# Designing a minibinder for a Desulfovibrionaceae response regulatory domain

How can a small protein grip a surface that mixes greasy helical side chains, exposed loop backbone and scattered charges? Nonpolar groups need cover, while polar groups need partners to replace the water they lose. That is the problem posed by this site on a response regulatory domain-containing protein from Desulfovibrionaceae.

Target sequence: MDILIVTSRPEHWAPVLPVMEGRGASVRQAGSLEQGMELVRQQAPALAVLDLGLEPEELRKAVIDILMVNAMIHTAAVSPMTAAEFHDKMEGLGMLMSLPVDFSVQDVEKMMTALEGLAG

Starting binder, 70 residues: MRKYTFEEFREAGKKLNEKTHYFFDDDKTMDERVREALDLYQNGFRDYEDEEYQLYKILALRIVALIESQ

Backbone model:
Amino acid sequence: MDILIVTSRPEHWAPVLPVMEGRGASVRQAGSLEQGMELVRQQAPALAVLDLGLEPEELRKAVIDILMVNAMIHTAAVSPMTAAEFHDKMEGLGMLMSLPVDFSVQDVEKMMTALEGLAG
Amino acid sequence: MRKYTFEEFREAGKKLNEKTHYFFDDDKTMDERVREALDLYQNGFRDYEDEEYQLYKILALRIVALIESQ
């Protein structure tokens, strides 16, 4: 299962990469949105996770740009927004979930479980 | 090209929303989006950059994929 992580803070992801890989993920990383889009065009991931500190309007545009390359890509985002704010700001995008800024291993495991339920 | 009914799109859209958290608060809003997606699919996709258009194109493509996968 191909997962793309687009993050400006790769050290926060380092502890969870083994957990994801142990559950069958092949993880690619990008350090910027530009790099992430190039990787999406090369090979569409099953899931793209955005962790770039984007403002809500910027996050919407980034998700739409990914989905315009391939509408079947699932998306998730790291966000400081409450669940209610995230739901309101990201309406219509069909995102899998949000992750808190200080996400735990358990948060990532929930994301993996949700993704596995979609892939069947 | 297979024609889809509104009810087929609506049923698939509800399933899609349950799995991918489209974050719709009421059935009326989901019904409106599903009808727009169906109309757009039936009329043929265009290469427009308008955000609202792109969202309905994405929704239509996902709905069709879900219907055809069952």

None of these binders has been made or assayed, so all structures and outcomes are computed. Each candidate is built on the best design so far, called the reference, and compared with it. Substitutions always belong to the binder.

## Phe23Tyr and Glu51Lys

Problem: Does this pair give the target a stronger partner?

Solution: No, a weaker one is predicted, with no reliable pose. In the reference, loop residue Phe23 grazes target Glu91, while helix 3's Glu51 forms a salt bridge with target Arg60 and touches Ile64. Lysine could turn that attraction into repulsion, though neither substitution is tested alone.

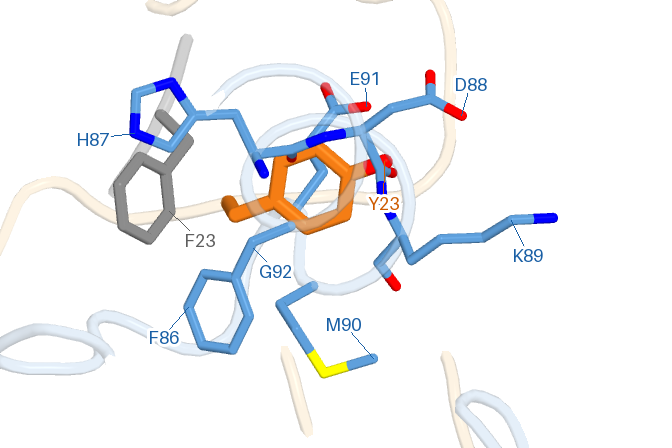
Phe23Tyr, laid onto the earlier pose near target Glu91, with the old side chain gray, the new one orange and target residues blue. The close-ups each come from a single predicted structure, whose polar contacts are dashed; a bond that most other predictions lack is treated as absent in the text.

## Ile58Tyr and Leu61Glu

Problem: Are these a good idea for binding?

Solution: No, predicted binding drops sharply, and no dependable pose emerges. Ile58 lies against target Leu67 and Met68, and Leu61 against Ala71. This nonpolar patch may tolerate added bulk or charge poorly.

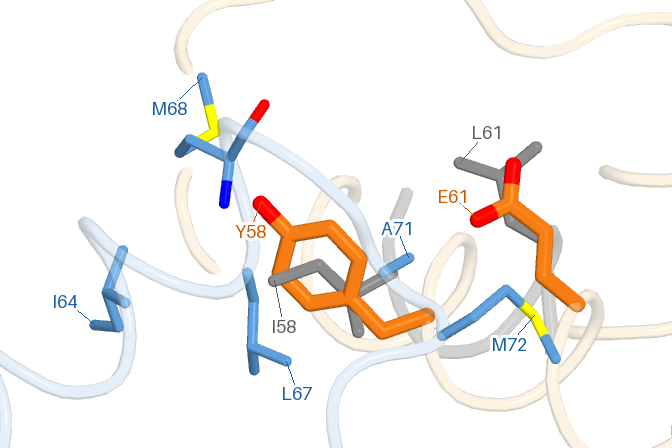
Ile58Tyr and Leu61Glu beside target Leu67, Met68 and Ala71.

## Arg33Met and Gln54Leu

Problem: Does this pair improve binding, or is it a liability?

Solution: Neither; it is roughly neutral in the model, and the reference stays. Helix 2 loses Arg33's salt bridge to target Glu91. Leu54 keeps glutamine's contact with target Met68 but not Ile64, while binder Arg62 gains a hydrogen bond to target Leu93's backbone. Losses and gains may cancel.

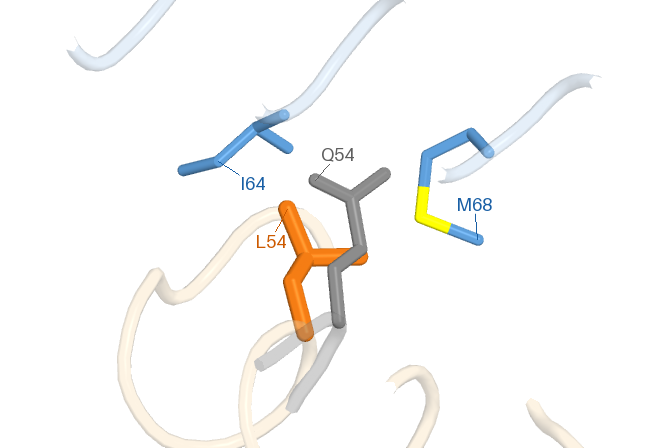
Gln54Leu beside target Ile64 and Met68.

## His21Asp and Tyr22Lys

Problem: Would this candidate be preferred over the reference?

Solution: Yes, it is predicted to bind better and becomes the reference. His21 has no steady contact, whereas Asp21 hydrogen-bonds to target His87 and pairs backbones with Met95. Lys22 trades tyrosine's packing on target Leu93 and Gly94 for His87 contact and a backbone hydrogen bond with Gly92.

Binder Phe23 takes over the vacated packing, and Asp25 also bonds to His87. The loop seems better matched to the target's polar groups, though the substitutions share the credit.

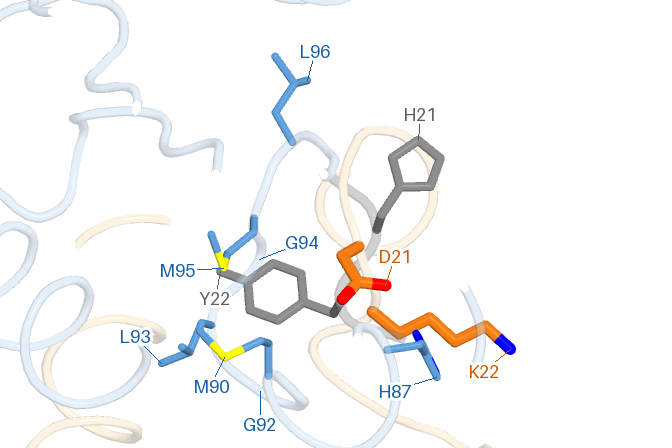
His21Asp and Tyr22Lys near target His87, Gly92 and Met95.

## Lys22Glu

Problem: Is Lys22Glu expected to enhance or reduce affinity?

Solution: It is expected to reduce it. Lysine's contacts with target His87 and Gly92 give way to glancing ones with Glu91, Gly92 and Met95, and binder Asp21 loses its hold on Met95. Another acid near target Glu91 may push the loop away.

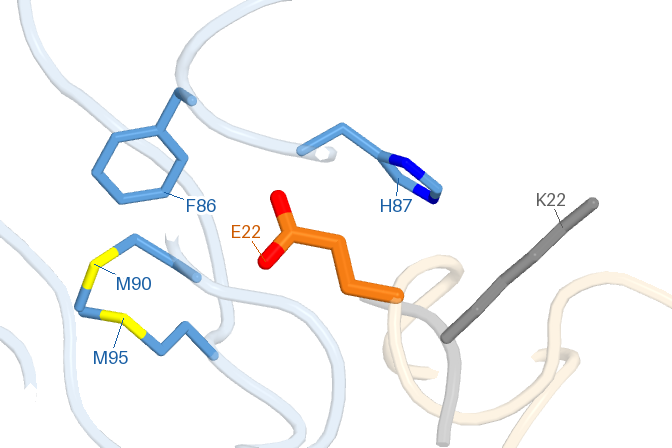
Lys22Glu near target His87 and Met95.

## Asp25Leu and Arg62Glu

Problem: What is the likely effect of this pair?

Solution: A large predicted loss in binding, with no trustworthy pose. Leucine cannot reproduce Asp25's hydrogen bond to target His87. Helix 3's Arg62 hydrogen-bonds to the backbone of target Ala71, Ile73 and Gly94, presumably through their carbonyl oxygens, which glutamate would repel.

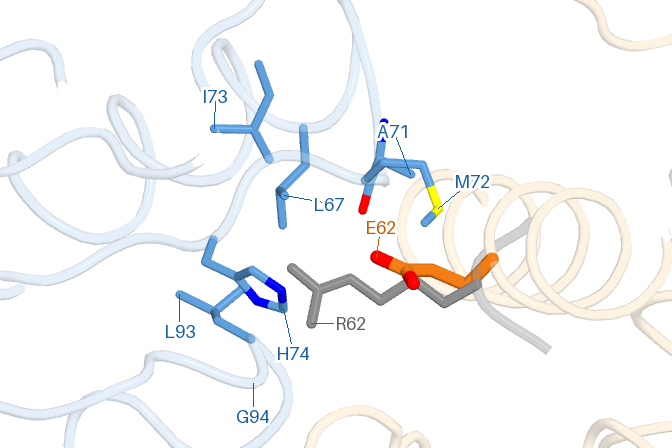
Arg62Glu near target Ala71, Ile73 and Gly94.

## Gln54Lys and Lys57Arg

Problem: Do these give the target a stronger partner?

Solution: Yes, according to the prediction, and both carry forward. Position 54 still touches target Ile64 and Met68, and position 57 still touches Met68, although binder Ile58 loses that contact. Long side chains can pack while leaving their charges in water, but the contacts do not explain the gain.

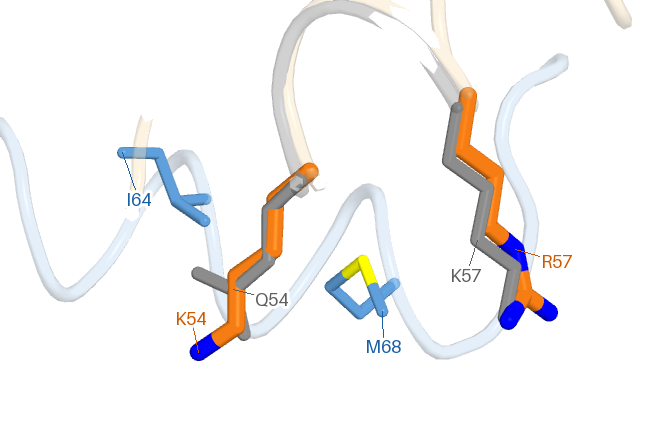
Gln54Lys and Lys57Arg beside target Ile64 and Met68.

## Lys19Leu and Leu66Glu

Problem: Good idea or bad idea for binding?

Solution: Predicted binding falls steeply, and the pose becomes uncertain. Helix 1's Lys19 rests on target Leu118, while Leu66 has no steady target contact. Leucine may lack lysine's reach, or Glu66 may unsettle the binder's fold.

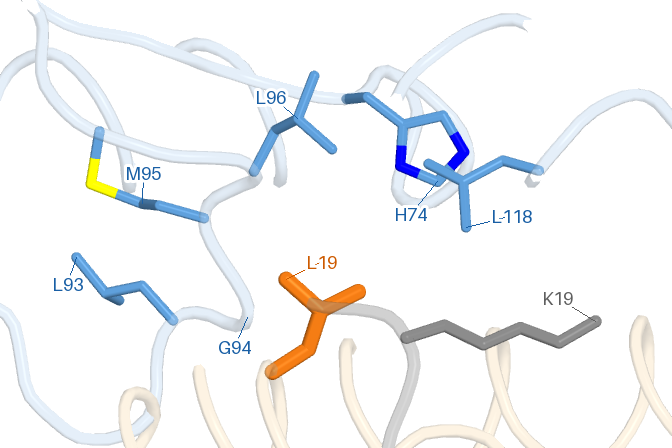
Lys19Leu, laid onto the earlier pose near target Leu118.

## Met30Leu

Problem: Is Met30Leu an improvement or a liability?

Solution: It is a predicted liability. Neither side chain at this helix 2 position steadily touches the target. Binder Phe23 and Arg62 even gain packing on target Gly92 and Met72, respectively, so the contacts leave the loss unexplained.

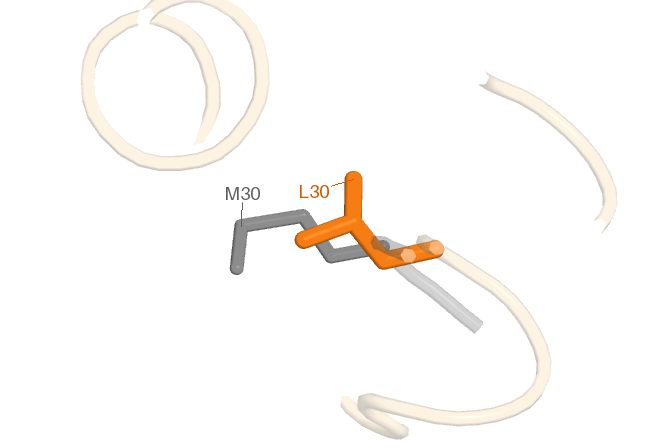
Met30Leu, with no target residue close enough to draw.

## Leu61Lys and Arg62Gln

Problem: Would this candidate be preferred for engaging the target?

Solution: No, the reference is predicted to bind far better. Lys61 still touches target Ala71. Gln62 keeps arginine's hydrogen bond to Ala71 but loses those to Ile73 and Gly94, and binder contacts with target Glu91, Met95 and Leu118 also lapse. Glutamine may be too short to bridge these loops.

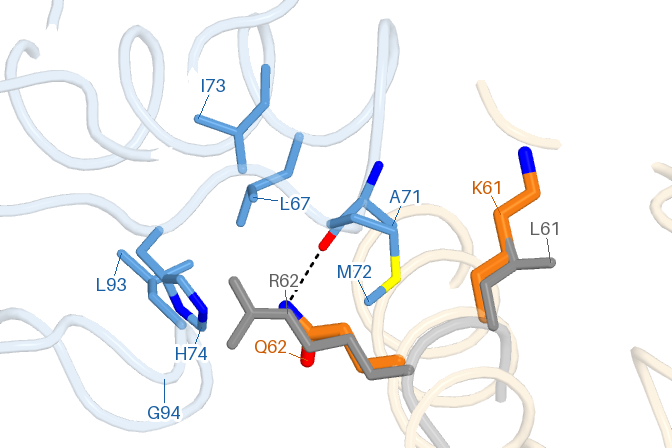
Leu61Lys and Arg62Gln near target Ala71, Ile73 and Gly94.

## Arg62Tyr

Problem: Should Arg62Tyr enhance or reduce affinity?

Solution: A large reduction is expected, with no convincing pose. This substitution isolates position 62. A rigid ring with one hydroxyl probably cannot replace arginine's fan of donors to the backbone of target Ala71, Ile73 and Gly94.

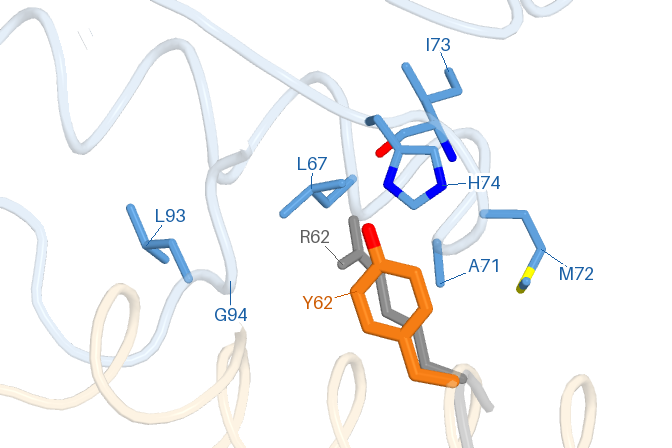
Arg62Tyr, laid onto the earlier pose near target Ala71, Ile73 and Gly94.

## Phe23Leu and Lys54Phe

Problem: What is the likely effect of these substitutions?

Solution: Modelled binding is much weaker, and no pose is secure. Phe23 covers target Leu93 and Gly94, while Lys54 lies along Ile64 and Met68. Losing a flat ring at the first site or adding one at the second could spoil the fit.

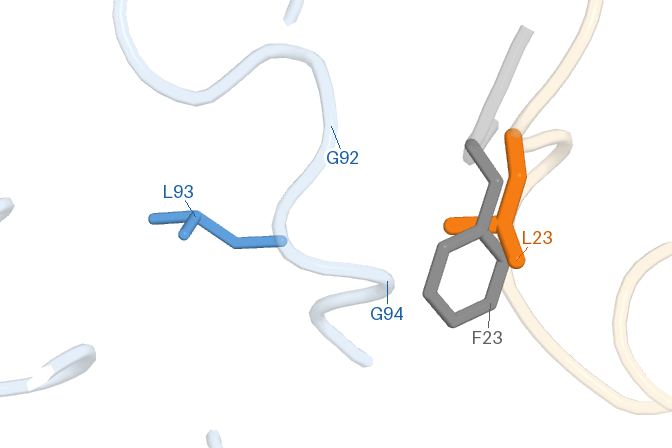
Phe23Leu beside target Gly92, Leu93 and Gly94.

## Phe24Trp and Arg62Leu

Problem: Does this pair make a stronger partner?

Solution: No, the model gives a weaker one. Trp24 packs against target Glu91 and Gly92, where phenylalanine only brushes Glu91. Leu62 touches target Ala71 and Met72 but cannot make arginine's hydrogen bonds, and binder Lys19 and Thr20 lose their packing. The new contacts apparently fail to compensate.

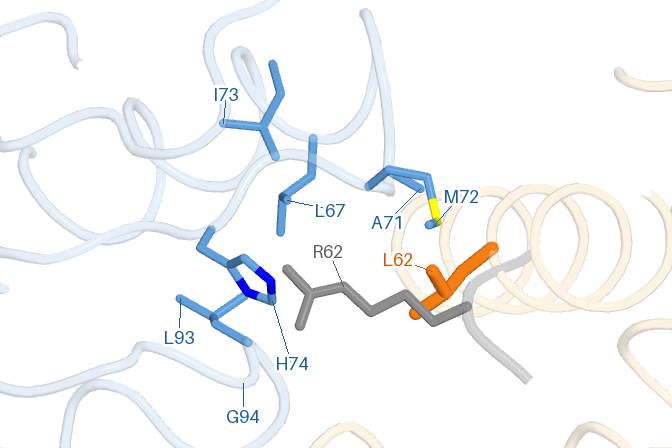
Arg62Leu beside target Ala71 and Met72.

## Phe23Tyr and Phe24Tyr

Problem: Are these tyrosines a good idea?

Solution: Yes, predicted affinity rises, and this becomes the reference. Tyr23 keeps phenylalanine's contacts with target Leu93 and Gly94, adding packing and a backbone hydrogen bond at Gly92. Tyr24 settles against target Glu91 and Gly92, although binder Lys22 leaves His87.

The rings may cover this loop well because glycine leaves its backbone exposed. Phe23Tyr's earlier setback thus probably reflects Glu51Lys or the different loop around it.

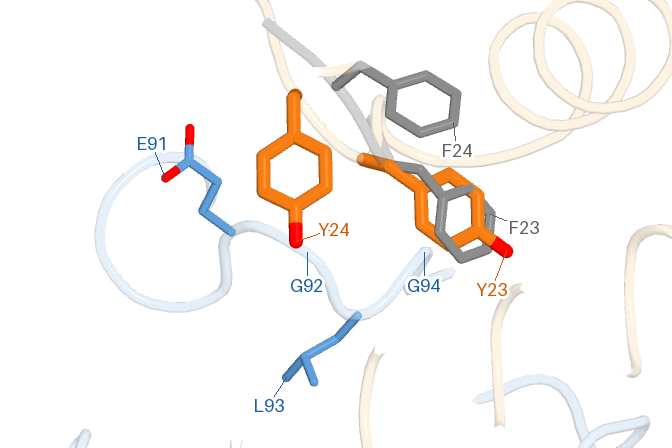
Phe23Tyr and Phe24Tyr along target Glu91 through Gly94.

## Tyr56Asp

Problem: Does Tyr56Asp help binding or hinder it?

Solution: It helps in the prediction and carries forward. Neither residue at this helix 3 position steadily contacts the target, so any benefit is presumably indirect.

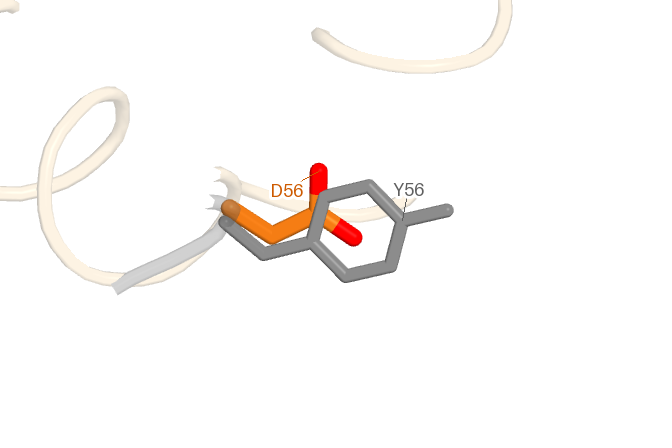
Tyr56Asp, with no target residue within drawing range.

## Ala12Met

Problem: Would Ala12Met be preferred over the reference?

Solution: No, it is predicted to bind far worse. Position 12 makes no steady target contact either way, but binder Arg62 loses target Met72 and binder Asp25 approaches the like-charged target Glu91. Extra bulk in helix 1 may distort the binding face.

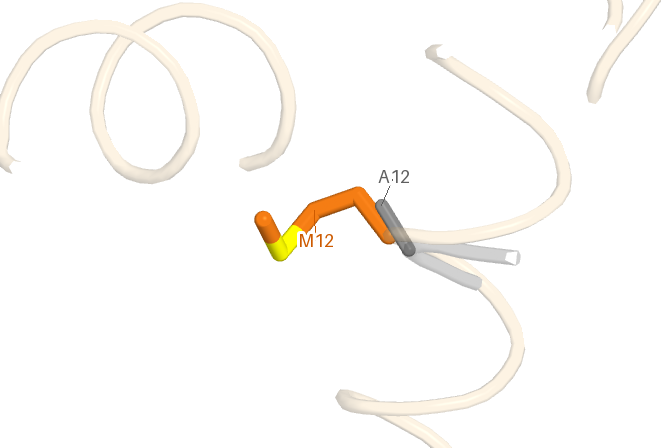
Ala12Met, with no target residue near enough to show.

## Tyr23Gln and Leu61Tyr

Problem: Is this pair expected to enhance or reduce affinity?

Solution: It is expected to reduce it greatly. Gln23 keeps the backbone bond to target Gly92 and contact with Gly94, but loses packing on Gly92 and Leu93. Tyr61 only skims target Ala71, where leucine packs, and binder Arg62 loses its bond to Gly94. Either substitution could be responsible.

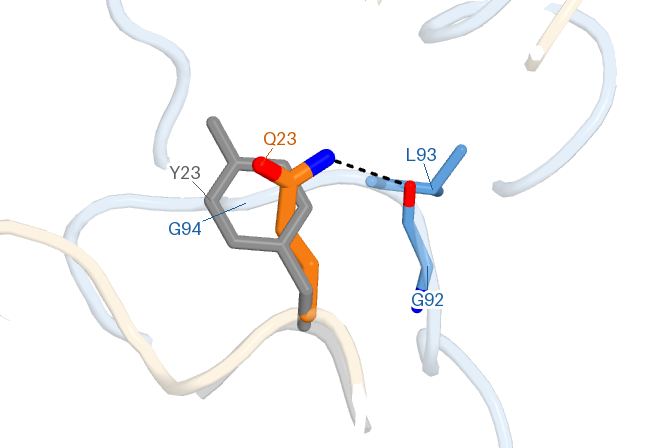
Tyr23Gln beside target Gly92, Leu93 and Gly94.

## What this target wants

The best design is the Tyr56Asp candidate, which also carries His21Asp, Tyr22Lys, Phe23Tyr, Phe24Tyr, Gln54Lys and Lys57Arg. It is predicted to bind far better than the start, with a confidently modelled interface.

Final sequence: MRKYTFEEFREAGKKLNEKTDKYYDDDKTMDERVREALDLYQNGFRDYEDEEYKLDRILALRIVALIESQ

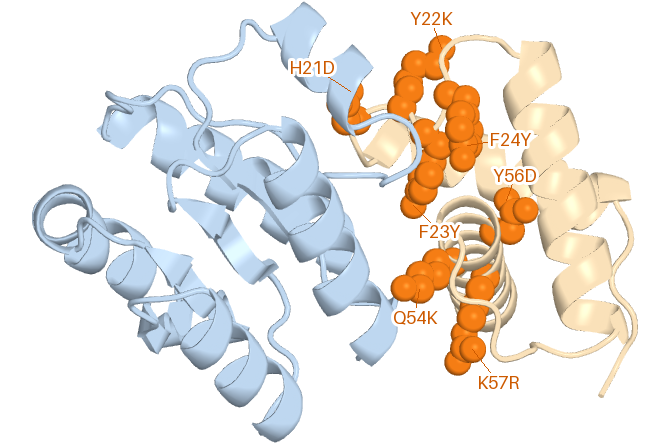
The final complex, with the target pale blue, the binder pale orange and side chains that differ from the start as orange spheres.

On helix 3, the predictions favor Arg62 donating hydrogen bonds to the backbone of target Ala71, Ile73 and Gly94; every candidate replacing it fares worse. They also favor aliphatic Ile58 and Leu61 against target Leu67, Met68 and Ala71, long Lys54 and Arg57 over Met68, and acidic Glu51 opposite Arg60, although these preferences come from paired substitutions.

In the binder's loop, they favor hydrogen-bonding Asp21 and Asp25 at target His87, and aromatic rings at 23 and 24 across target Glu91 through Gly94. Away from the interface, they prefer aspartate to tyrosine at 56. They argue against glutamate at 22, methionine at 12, leucine at 30, and trading Arg62's hydrogen bonds for nonpolar packing.